Scientist: The target is a bacterial DNA-binding protein of the MmcQ/YjbR family. Both the structures and the binding outcomes here are computed from models of the target and binder together, not measured.

Target sequence: MDLETIRDFALSFKESSEGFPFDSDTLVFKVAGKMFLLVSLEYNPIKMSLKHLPEKGLDYREQYSSVEGAYHMNKTHWSSVVLDGSIDWETLRSWIQDSHDLVVSSLPKYKQKELRGDA

Starting nanobody, numbered sequentially along the chain: EVQLVESGGGLVQPGGSLRLSCAASGFTINSIVMSWVRQAPGKGLEWVSYILVRFGLTNYADSVKGRFTISRDNSKNTLYLQMNSLRAEDTASYYCARGQPESRSSWVWGQGTLVTVSS

Structure prediction before any mutation:
Amino acid sequence: MDLETIRDFALSFKESSEGFPFDSDTLVFKVAGKMFLLVSLEYNPIKMSLKHLPEKGLDYREQYSSVEGAYHMNKTHWSSVVLDGSIDWETLRSWIQDSHDLVVSSLPKYKQKELRGDA
Amino acid sequence: EVQLVESGGGLVQPGGSLRLSCAASGFTINSIVMSWVRQAPGKGLEWVSYILVRFGLTNYADSVKGRFTISRDNSKNTLYLQMNSLRAEDTASYYCARGQPESRSSWVWGQGTLVTVSS
């Protein structure tokens, strides 16, 4: 699993963006100005942090040794994942999707409709 | 001492191409964010592009996307900007920088190289 694949998927979401709001070592992805994925580039393998419901975070950390509570974030809703190959892309992709969707759900209702692209 | 030296600027006709170089010394570029910025005469600084050097991943300002390409040669510790389809509005002094587009407080700058696009 490489950074390009994660980056391309994270940027595929409507109104998503990338940036370095904290330092030059943490690539942050936002939707409508709110963070949903952070990638810590100083590590090898790289680590990524994503948002989840509390019970999902407990499940991830119990099931995968490469997952731990995010040190600098609310551990109840954020976990860090070491991208060491132990978790397949389809699983990681679903967690990124869930993180994005959770952040979108916290936005005002008109913005949620806009991001869904109601035709 | 940490230094960045830009070169490759000059006079070019609209539609032409130039390749800028930025030779880095006093540090290794391979694990940091490197950027190109520009300043048109009498204007403020405008971010042009950055590269996540370790990963080869790039981003561009909308005004140059599809026309400019940032790249590097780690063996020469050198950053490049290939500028194609040049327009009069690309006329500026071009600077390479060590740092991220959103924070300017930790940037290291070169002396700049002047690009003039004129018919």

The first variant has a change in CDR1: V to Y at position 33. How does it fare against the parent?

Colleague: It scores far below the parent, which stays as it is. In the parent, V33 is a small greasy side chain resting against F20 and S24 of the target. The model can't place Y33 with any confidence, so its new contacts are unknown. Y is much larger than V and carries a polar hydroxyl, so it may not suit the space V fills.

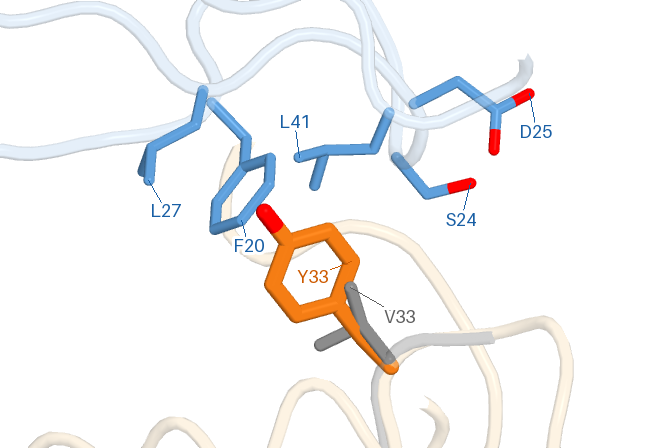
V to Y at position 33, laid onto the earlier design's pose, with the old side chain gray, the new one orange and target residues including F20 and S24 blue. Dashes in these pictures mark polar contacts in a single prediction; the text counts only contacts that most of the models share.

Scientist: Next, two changes together in CDR2: F to W at position 55 and L to I at position 57. What happens?

Colleague: The pair is predicted to weaken binding, so the parent is kept. F55 lies against L3, L41 and I46 of the target, while L57 sits against L3, E4 and R7. Neither new side chain gets a reliable position. W is bulkier than F, whereas I is as greasy as L and about the same size, so the extra bulk may matter more. The two were never separated here, though, so that stays a guess.

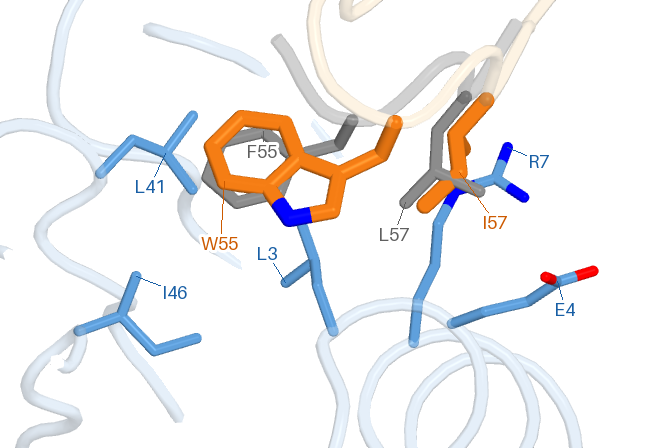
F to W at position 55 and L to I at position 57, with target residues L3, E4, R7, L41 and I46.

Scientist: Now a single change in CDR2, L to Y at position 52. Better or worse?

Colleague: Much worse: this variant falls far below the parent, which is retained. L52 nestles against F20 and L41, two greasy target residues. Where Y52 would go is uncertain in the model. A likely reason is that Y brings a larger, partly polar side chain to a spot occupied by a compact, fully greasy one.

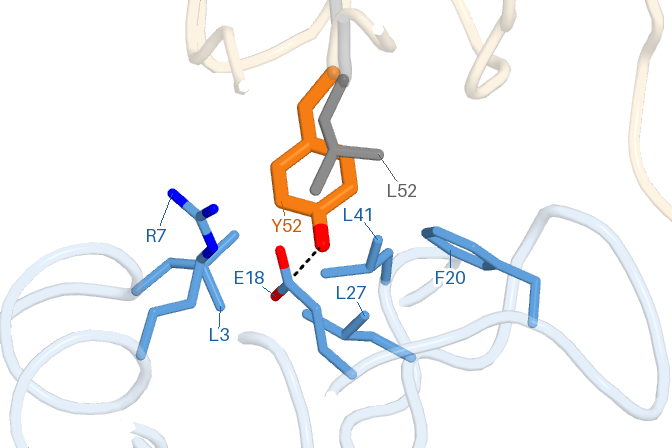
L to Y at position 52, with target residues including F20, L27 and L41.

Scientist: And R to K at position 54 combined with L to R at position 57, both in CDR2?

Colleague: Binding is predicted to weaken sharply, and the parent doesn't change. The side chain of R54 hydrogen-bonds to the backbone of L41 and Y43 and also to N44. L57 provides greasy contact with L3, E4 and R7. The modelled positions of both replacements are unreliable. K keeps the positive charge at 54 but has fewer hydrogen-bonding groups, and R57 would put a positive charge near the target's own R7. Either could hurt, and the pair doesn't say which does.

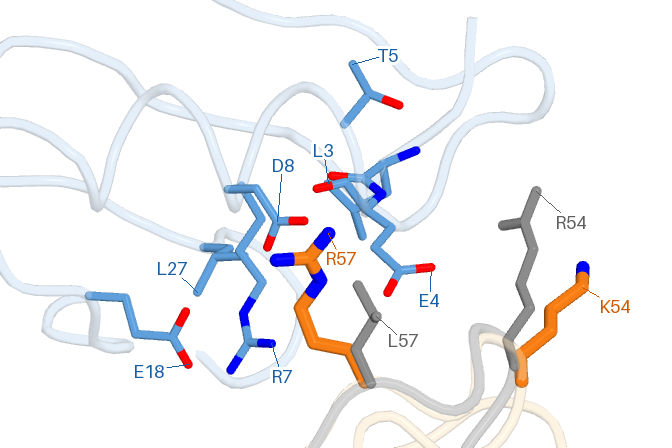
R to K at position 54 and L to R at position 57, laid onto the earlier design's pose, with target residues including L3, E4 and R7.

Scientist: The next variant has L to V at position 52 in CDR2 and E to M at position 102 in CDR3. How does it do?

Colleague: It lands far below the parent and isn't carried forward. L52 covers F20 and L41. E102 touches G19 and F20, and its side chain hydrogen-bonds to the backbone of F20. Neither V52 nor M102 is placed with confidence. V is smaller than L, and M lacks the acidic group of E, so both sites may lose something. How much each contributes is unknown.

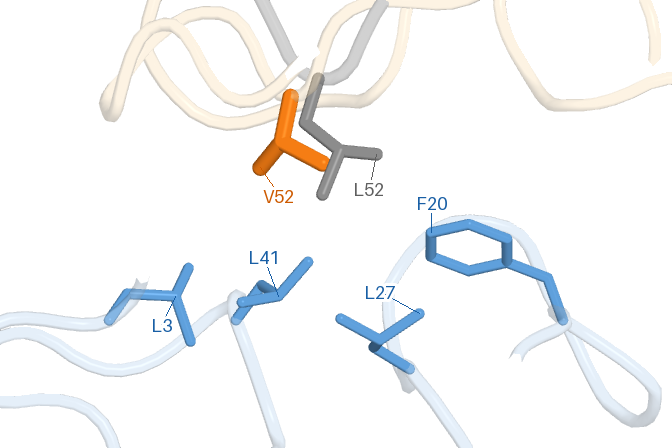
L to V at position 52, with target residues L3, F20, L27 and L41.

Scientist: What about F to V at position 55 in CDR2, together with E to F at position 102 in CDR3?

Colleague: The predicted loss is large, so the parent stands. F55 gives an aromatic face to L3, L41 and I46, and E102 holds the backbone of F20 through its side chain. The model is unsure of both new residues. V offers less greasy surface than F, while F102 can't replace the hydrogen bond made by E. Again, the two effects can't be told apart.

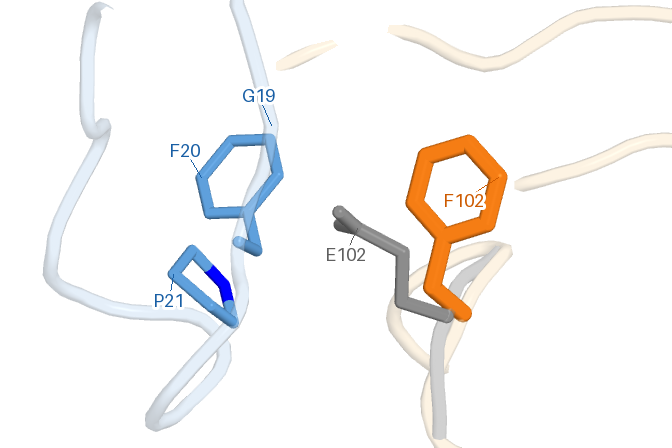
E to F at position 102, laid onto the earlier design's pose, with target residues G19, F20 and P21.

Scientist: Then L to I at position 52 in CDR2, with R to K at position 104 in CDR3?

Colleague: This one scores above the parent and replaces it, so I52 and K104 carry forward. I52 keeps the contacts L52 had, with F20 and L41. Position 104 has no lasting contact with the target before or after. Elsewhere, F55 no longer reaches L41. Nothing in these contacts accounts for the gain, and credit can't be divided between the two changes.

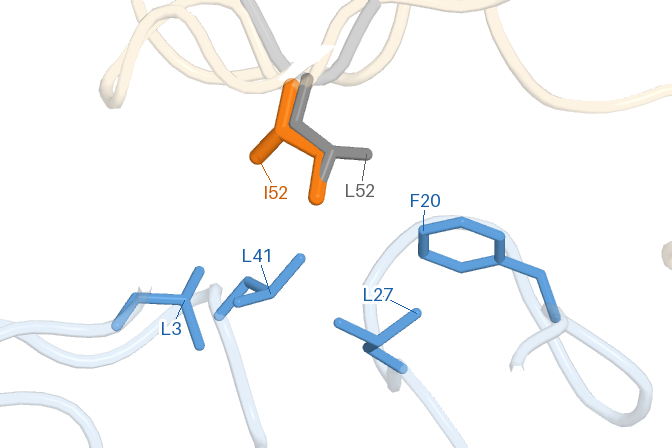
L to I at position 52, with target residues L3, F20, L27 and L41.

Scientist: On that new parent, T to W at position 58 in CDR2?

Colleague: It is predicted to weaken binding severely, and the parent remains. Yet the one listed contact survives: the backbone of residue 58 hydrogen-bonds to R7 of the target with either side chain. The contacts therefore don't explain the drop. W is far larger than T, so crowding is possible, but it isn't shown.

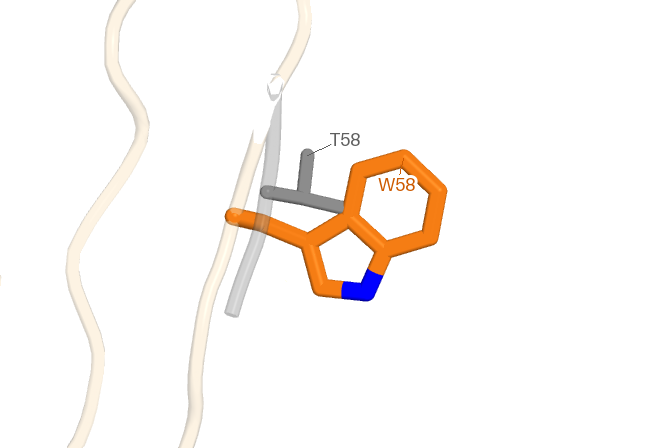
T to W at position 58, where no target residue is close enough to be drawn.

Scientist: Next come N to Y at position 59 in CDR2 and G to K at position 99 in CDR3. What is the result?

Colleague: The score drops far below the parent's, so neither change is kept. In this parent both residues meet the target only lightly, N59 near R7 and E18, and G99 near S24. The new side chains have no dependable placement. Both are much larger than what they replace, which may be a problem where the chains already pass close together, though the pair leaves the cause open.

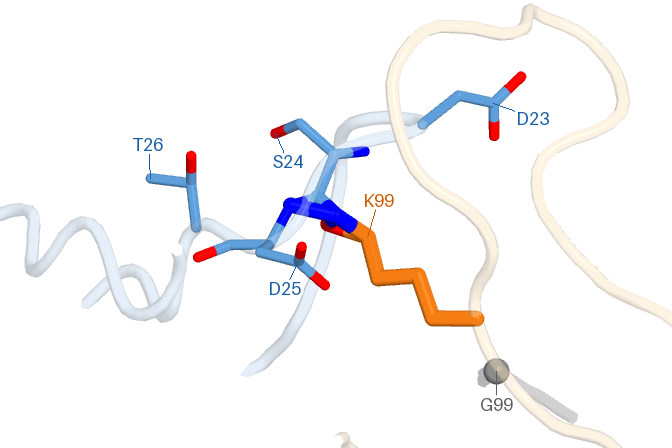
G to K at position 99, with target residues D23, S24, D25 and T26.

Scientist: Y to R at position 50, also in CDR2. An acidic target residue, E18, is nearby. Does that help?

Colleague: Not by these predictions: the variant scores far below the parent, which is unchanged. Y50 does two jobs, hydrogen-bonding to E18 and laying its ring against F20. R50 isn't confidently positioned. Opposite charges might attract R to E18, but R has no aromatic ring to offer F20, which may be why the swap fails.

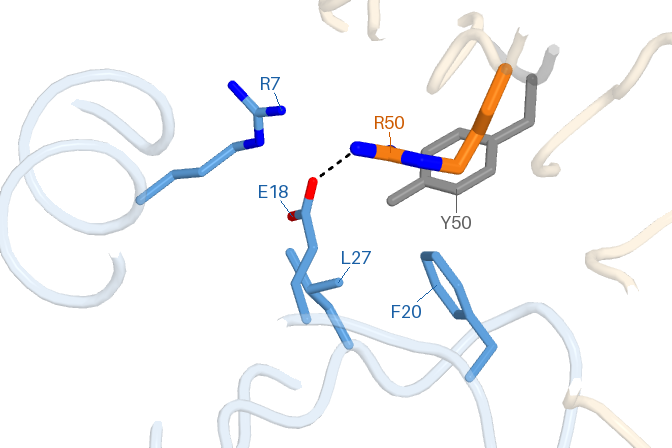
Y to R at position 50, with target residues R7, E18, F20 and L27.

Scientist: And Y to A at position 50 with R to N at position 54?

Colleague: A steep predicted loss, and the parent holds. The parent has Y50 on E18 and F20, and R54 bonded to N44 and to the backbone of L41 and Y43. No trustworthy position emerges for A50 or N54. A is too small and plain to do what Y does, and N is shorter than R and uncharged. Both sites probably suffer, but their shares are unknown.

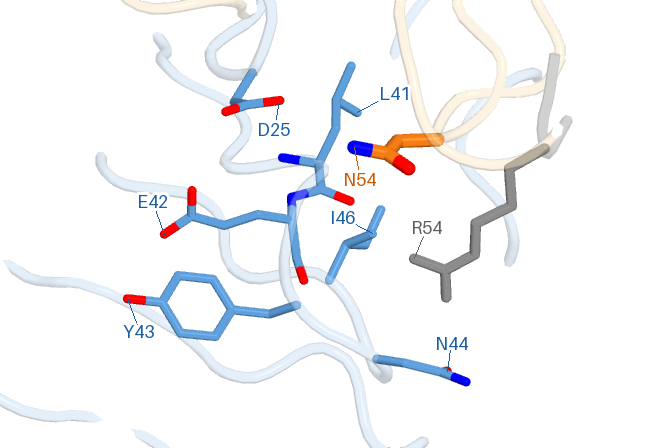
R to N at position 54, laid onto the earlier design's pose, with target residues including L41, Y43 and N44.

Scientist: Another CDR2 pair: F to A at position 55 and N to M at position 59?

Colleague: This variant is also far below the parent and is dropped. F55 now rests on L3 and I46, and N59 has only light contact with R7 and E18. The model leaves both replacements poorly defined. A removes nearly all the greasy surface of F, and M swaps a polar side chain for a greasy one near charged residues. The first seems the heavier loss, but the pair can't confirm it.

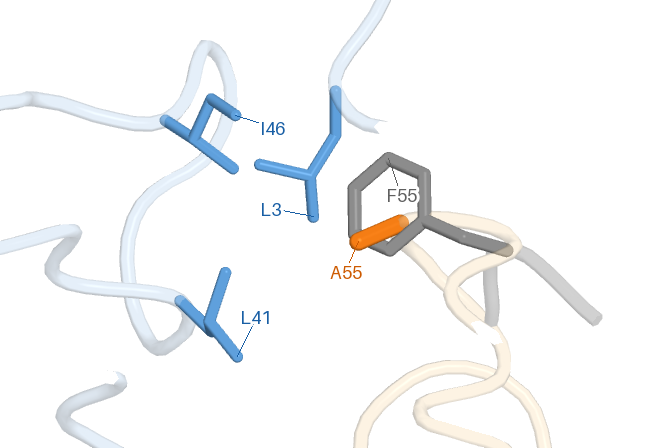
F to A at position 55, with target residues L3, L41 and I46.

Scientist: Back to position 50, this time Y to I alone. How does it compare?

Colleague: It compares badly, with a large predicted loss of binding, and Y50 stays. I50 has no clear modelled position. I is greasy enough for F20, but its side chain can't hydrogen-bond to E18 and has no ring. Greasiness alone seems insufficient here.

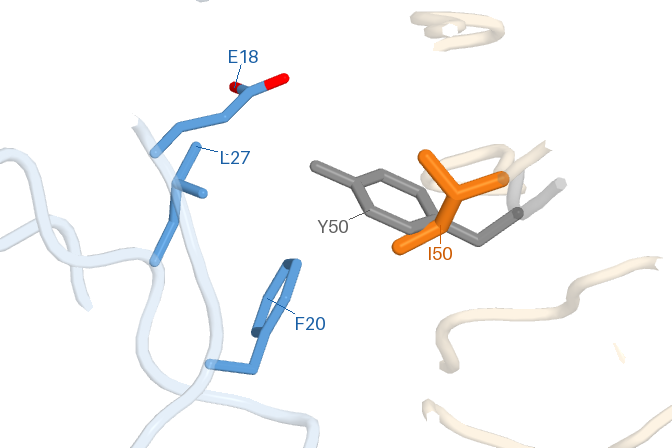
Y to I at position 50, with target residues E18, F20 and L27.

Scientist: Now CDR1 again, I to H at position 32?

Colleague: Binding is predicted to strengthen, and H32 joins the parent. Neither I32 nor H32 has a steady contact with the target, so the contacts offer no reason. H is more polar than I, which could suit a position not buried against the target, but that is only a suggestion.

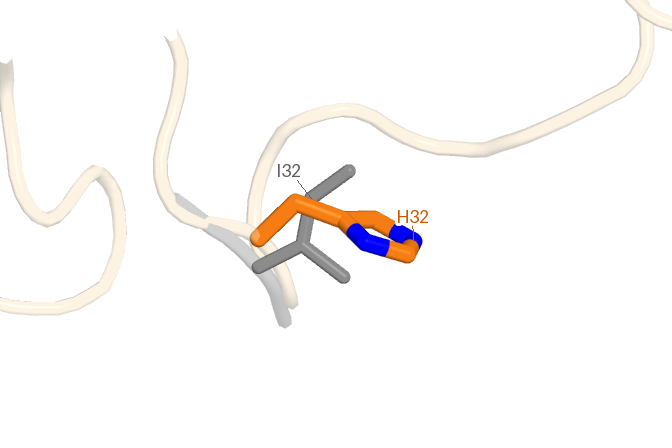
I to H at position 32, where no target residue is close enough to be drawn.

Scientist: What if position 52 goes from I back to L, with L to I at position 57?

Colleague: That scores far below the parent, which keeps I52 and L57. Oddly, both new residues hold the old contacts: L52 with F20 and L41, I57 with L3, E4 and R7. The differences are in CDR3. Q100 loses its backbone hydrogen bond to S24, though it now rests against that residue, and S105 leaves D23. Those losses may contribute, but they don't clearly explain so large a drop.

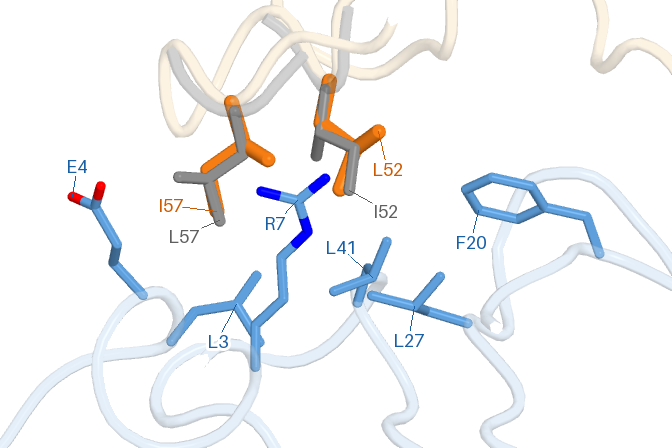
I to L at position 52 and L to I at position 57, with target residues including L3, F20 and L41.

Scientist: And I to L at position 52 with K to L at position 104?

Colleague: Again the predicted weakening is large, and the parent is untouched. L52 still meets F20 and L41, and position 104 still has no steady contact. F55 regains L41, but Q100 loses its backbone hydrogen bond to S24, and S103 and S105 both come away from D23. A looser CDR3 may be part of the cause, whichever change brings it about.

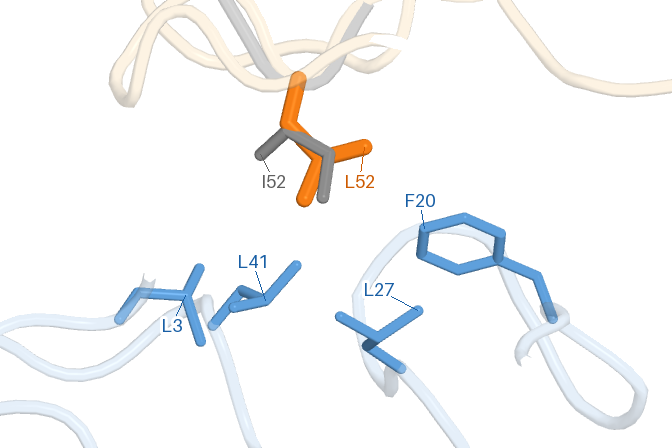
I to L at position 52, with target residues L3, F20, L27 and L41.

Scientist: Next, V to P at position 33 in CDR1 and Y to D at position 50 in CDR2?

Colleague: Far below the parent, so both changes are discarded. V33 touches F20, and Y50 serves both E18 and F20. Neither P33 nor D50 is reliably placed. D would bring a negative charge towards E18, also negative, so repulsion is a plausible reason, though P33 may share the blame.

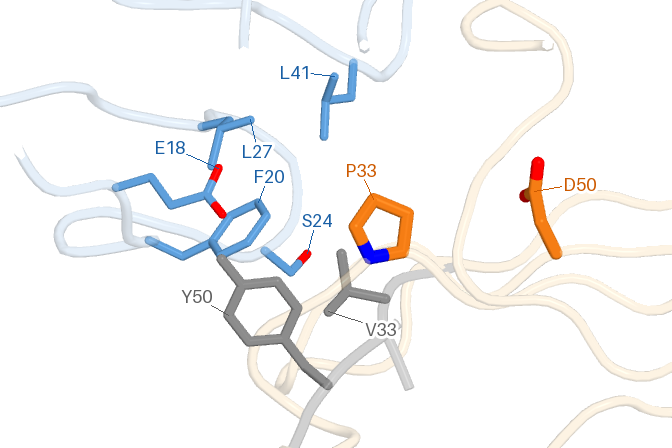
V to P at position 33 and Y to D at position 50, with target residues including E18, F20 and S24.

Scientist: Two CDR3 changes now, P to L at position 101 and W to F at position 107?

Colleague: The pair scores above the parent and becomes the new one, with L101 and F107. Neither position has a steady target contact, before or after. Their neighbour S103, however, gains side-chain hydrogen bonds to the backbone of F20, D23 and S24, while S105 gives up its contact with D23. The new bonds may underlie the gain, but which change allows them is unknown.

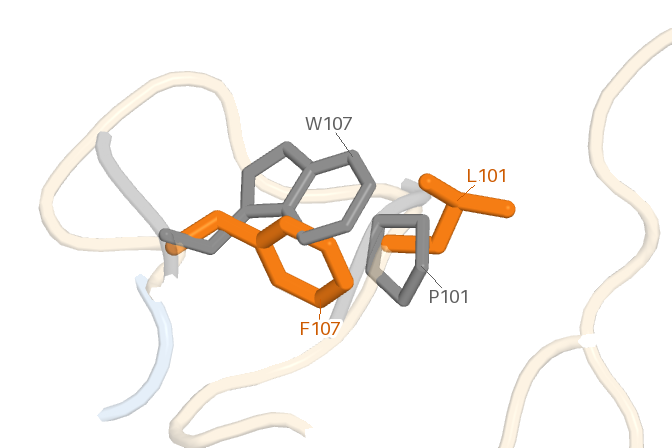
P to L at position 101 and W to F at position 107, where no target residue is close enough to be drawn.

Scientist: On this parent, I to L at position 52 with L to H at position 57?

Colleague: The variant is predicted to bind far more weakly, and the parent stays. I52 covers F20 and L41, and L57 covers L3, E4 and R7. Neither replacement has a firm position in the model. H is more polar than L and may suit the greasy contact with L3 less well, but L52 is changed at the same time.

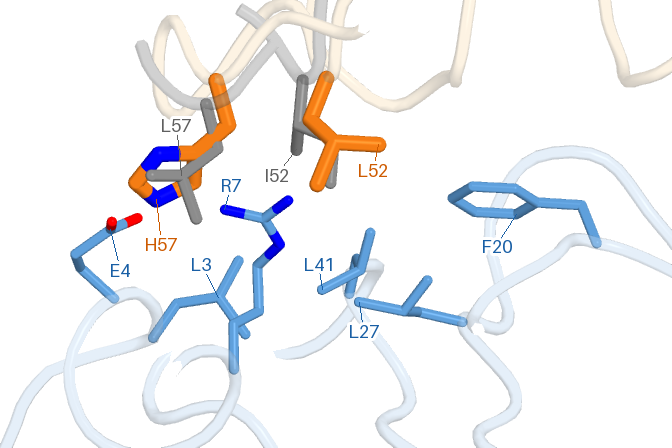
I to L at position 52 and L to H at position 57, with target residues including L3, E4, R7, F20 and L41.

Scientist: So which design is best overall, and what does this target want from a binder?

Colleague: The best is the parent that came out of the L101 and F107 pair. It also carries H32, I52 and K104, and it scores far above the starting design.

Best design: EVQLVESGGGLVQPGGSLRLSCAASGFTINSHVMSWVRQAPGKGLEWVSYIIVRFGLTNYADSVKGRFTISRDNSKNTLYLQMNSLRAEDTASYYCARGQLESKSSFVWGQGTLVTVSS

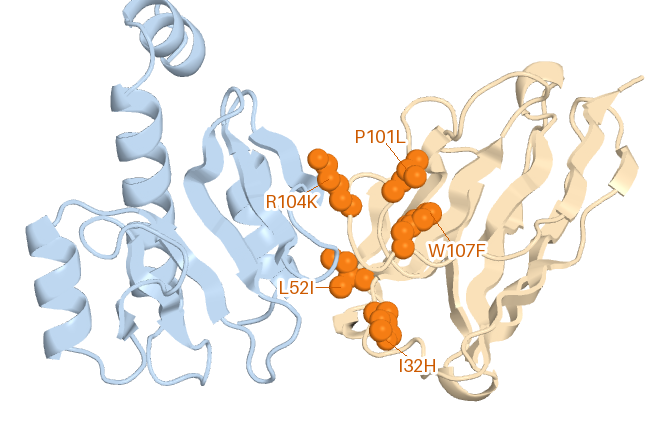
The whole final complex, with the target pale blue, the binder pale orange, and the side chains that differ from the start shown as orange spheres.

The predictions favor a mostly greasy CDR2 surface with a few well-placed polar groups. Y50 is the clearest requirement: it needs both a ring for F20 and a hydrogen bond to E18, and R or I alone costs a lot. Position 52 wants a compact greasy side chain against F20 and L41. Y alone fails there, and I looks better than L, although every swap between those two came with another change.

Keep F55 for L3 and I46, L57 for L3, E4 and R7, and R54 for N44 and the backbone of L41 and Y43. Every replacement at these three scores lower, but always as part of a pair, so their individual weight is less certain. Position 33 favors small, greasy V, and position 58 favors T over bulky W.

In CDR3, E102 should keep its side-chain bond to the backbone of F20, with the same caution about pairs. Q100 and S103 add polar contacts around F20, D23 and S24.

Avoid bulk at positions 33 and 58, and negative charge near E18. Don't ignore residues away from the target either: the changes at 32, 101, 104 and 107 all came with predicted gains, though only the one at 32 was tried alone, and direct contacts don't explain it.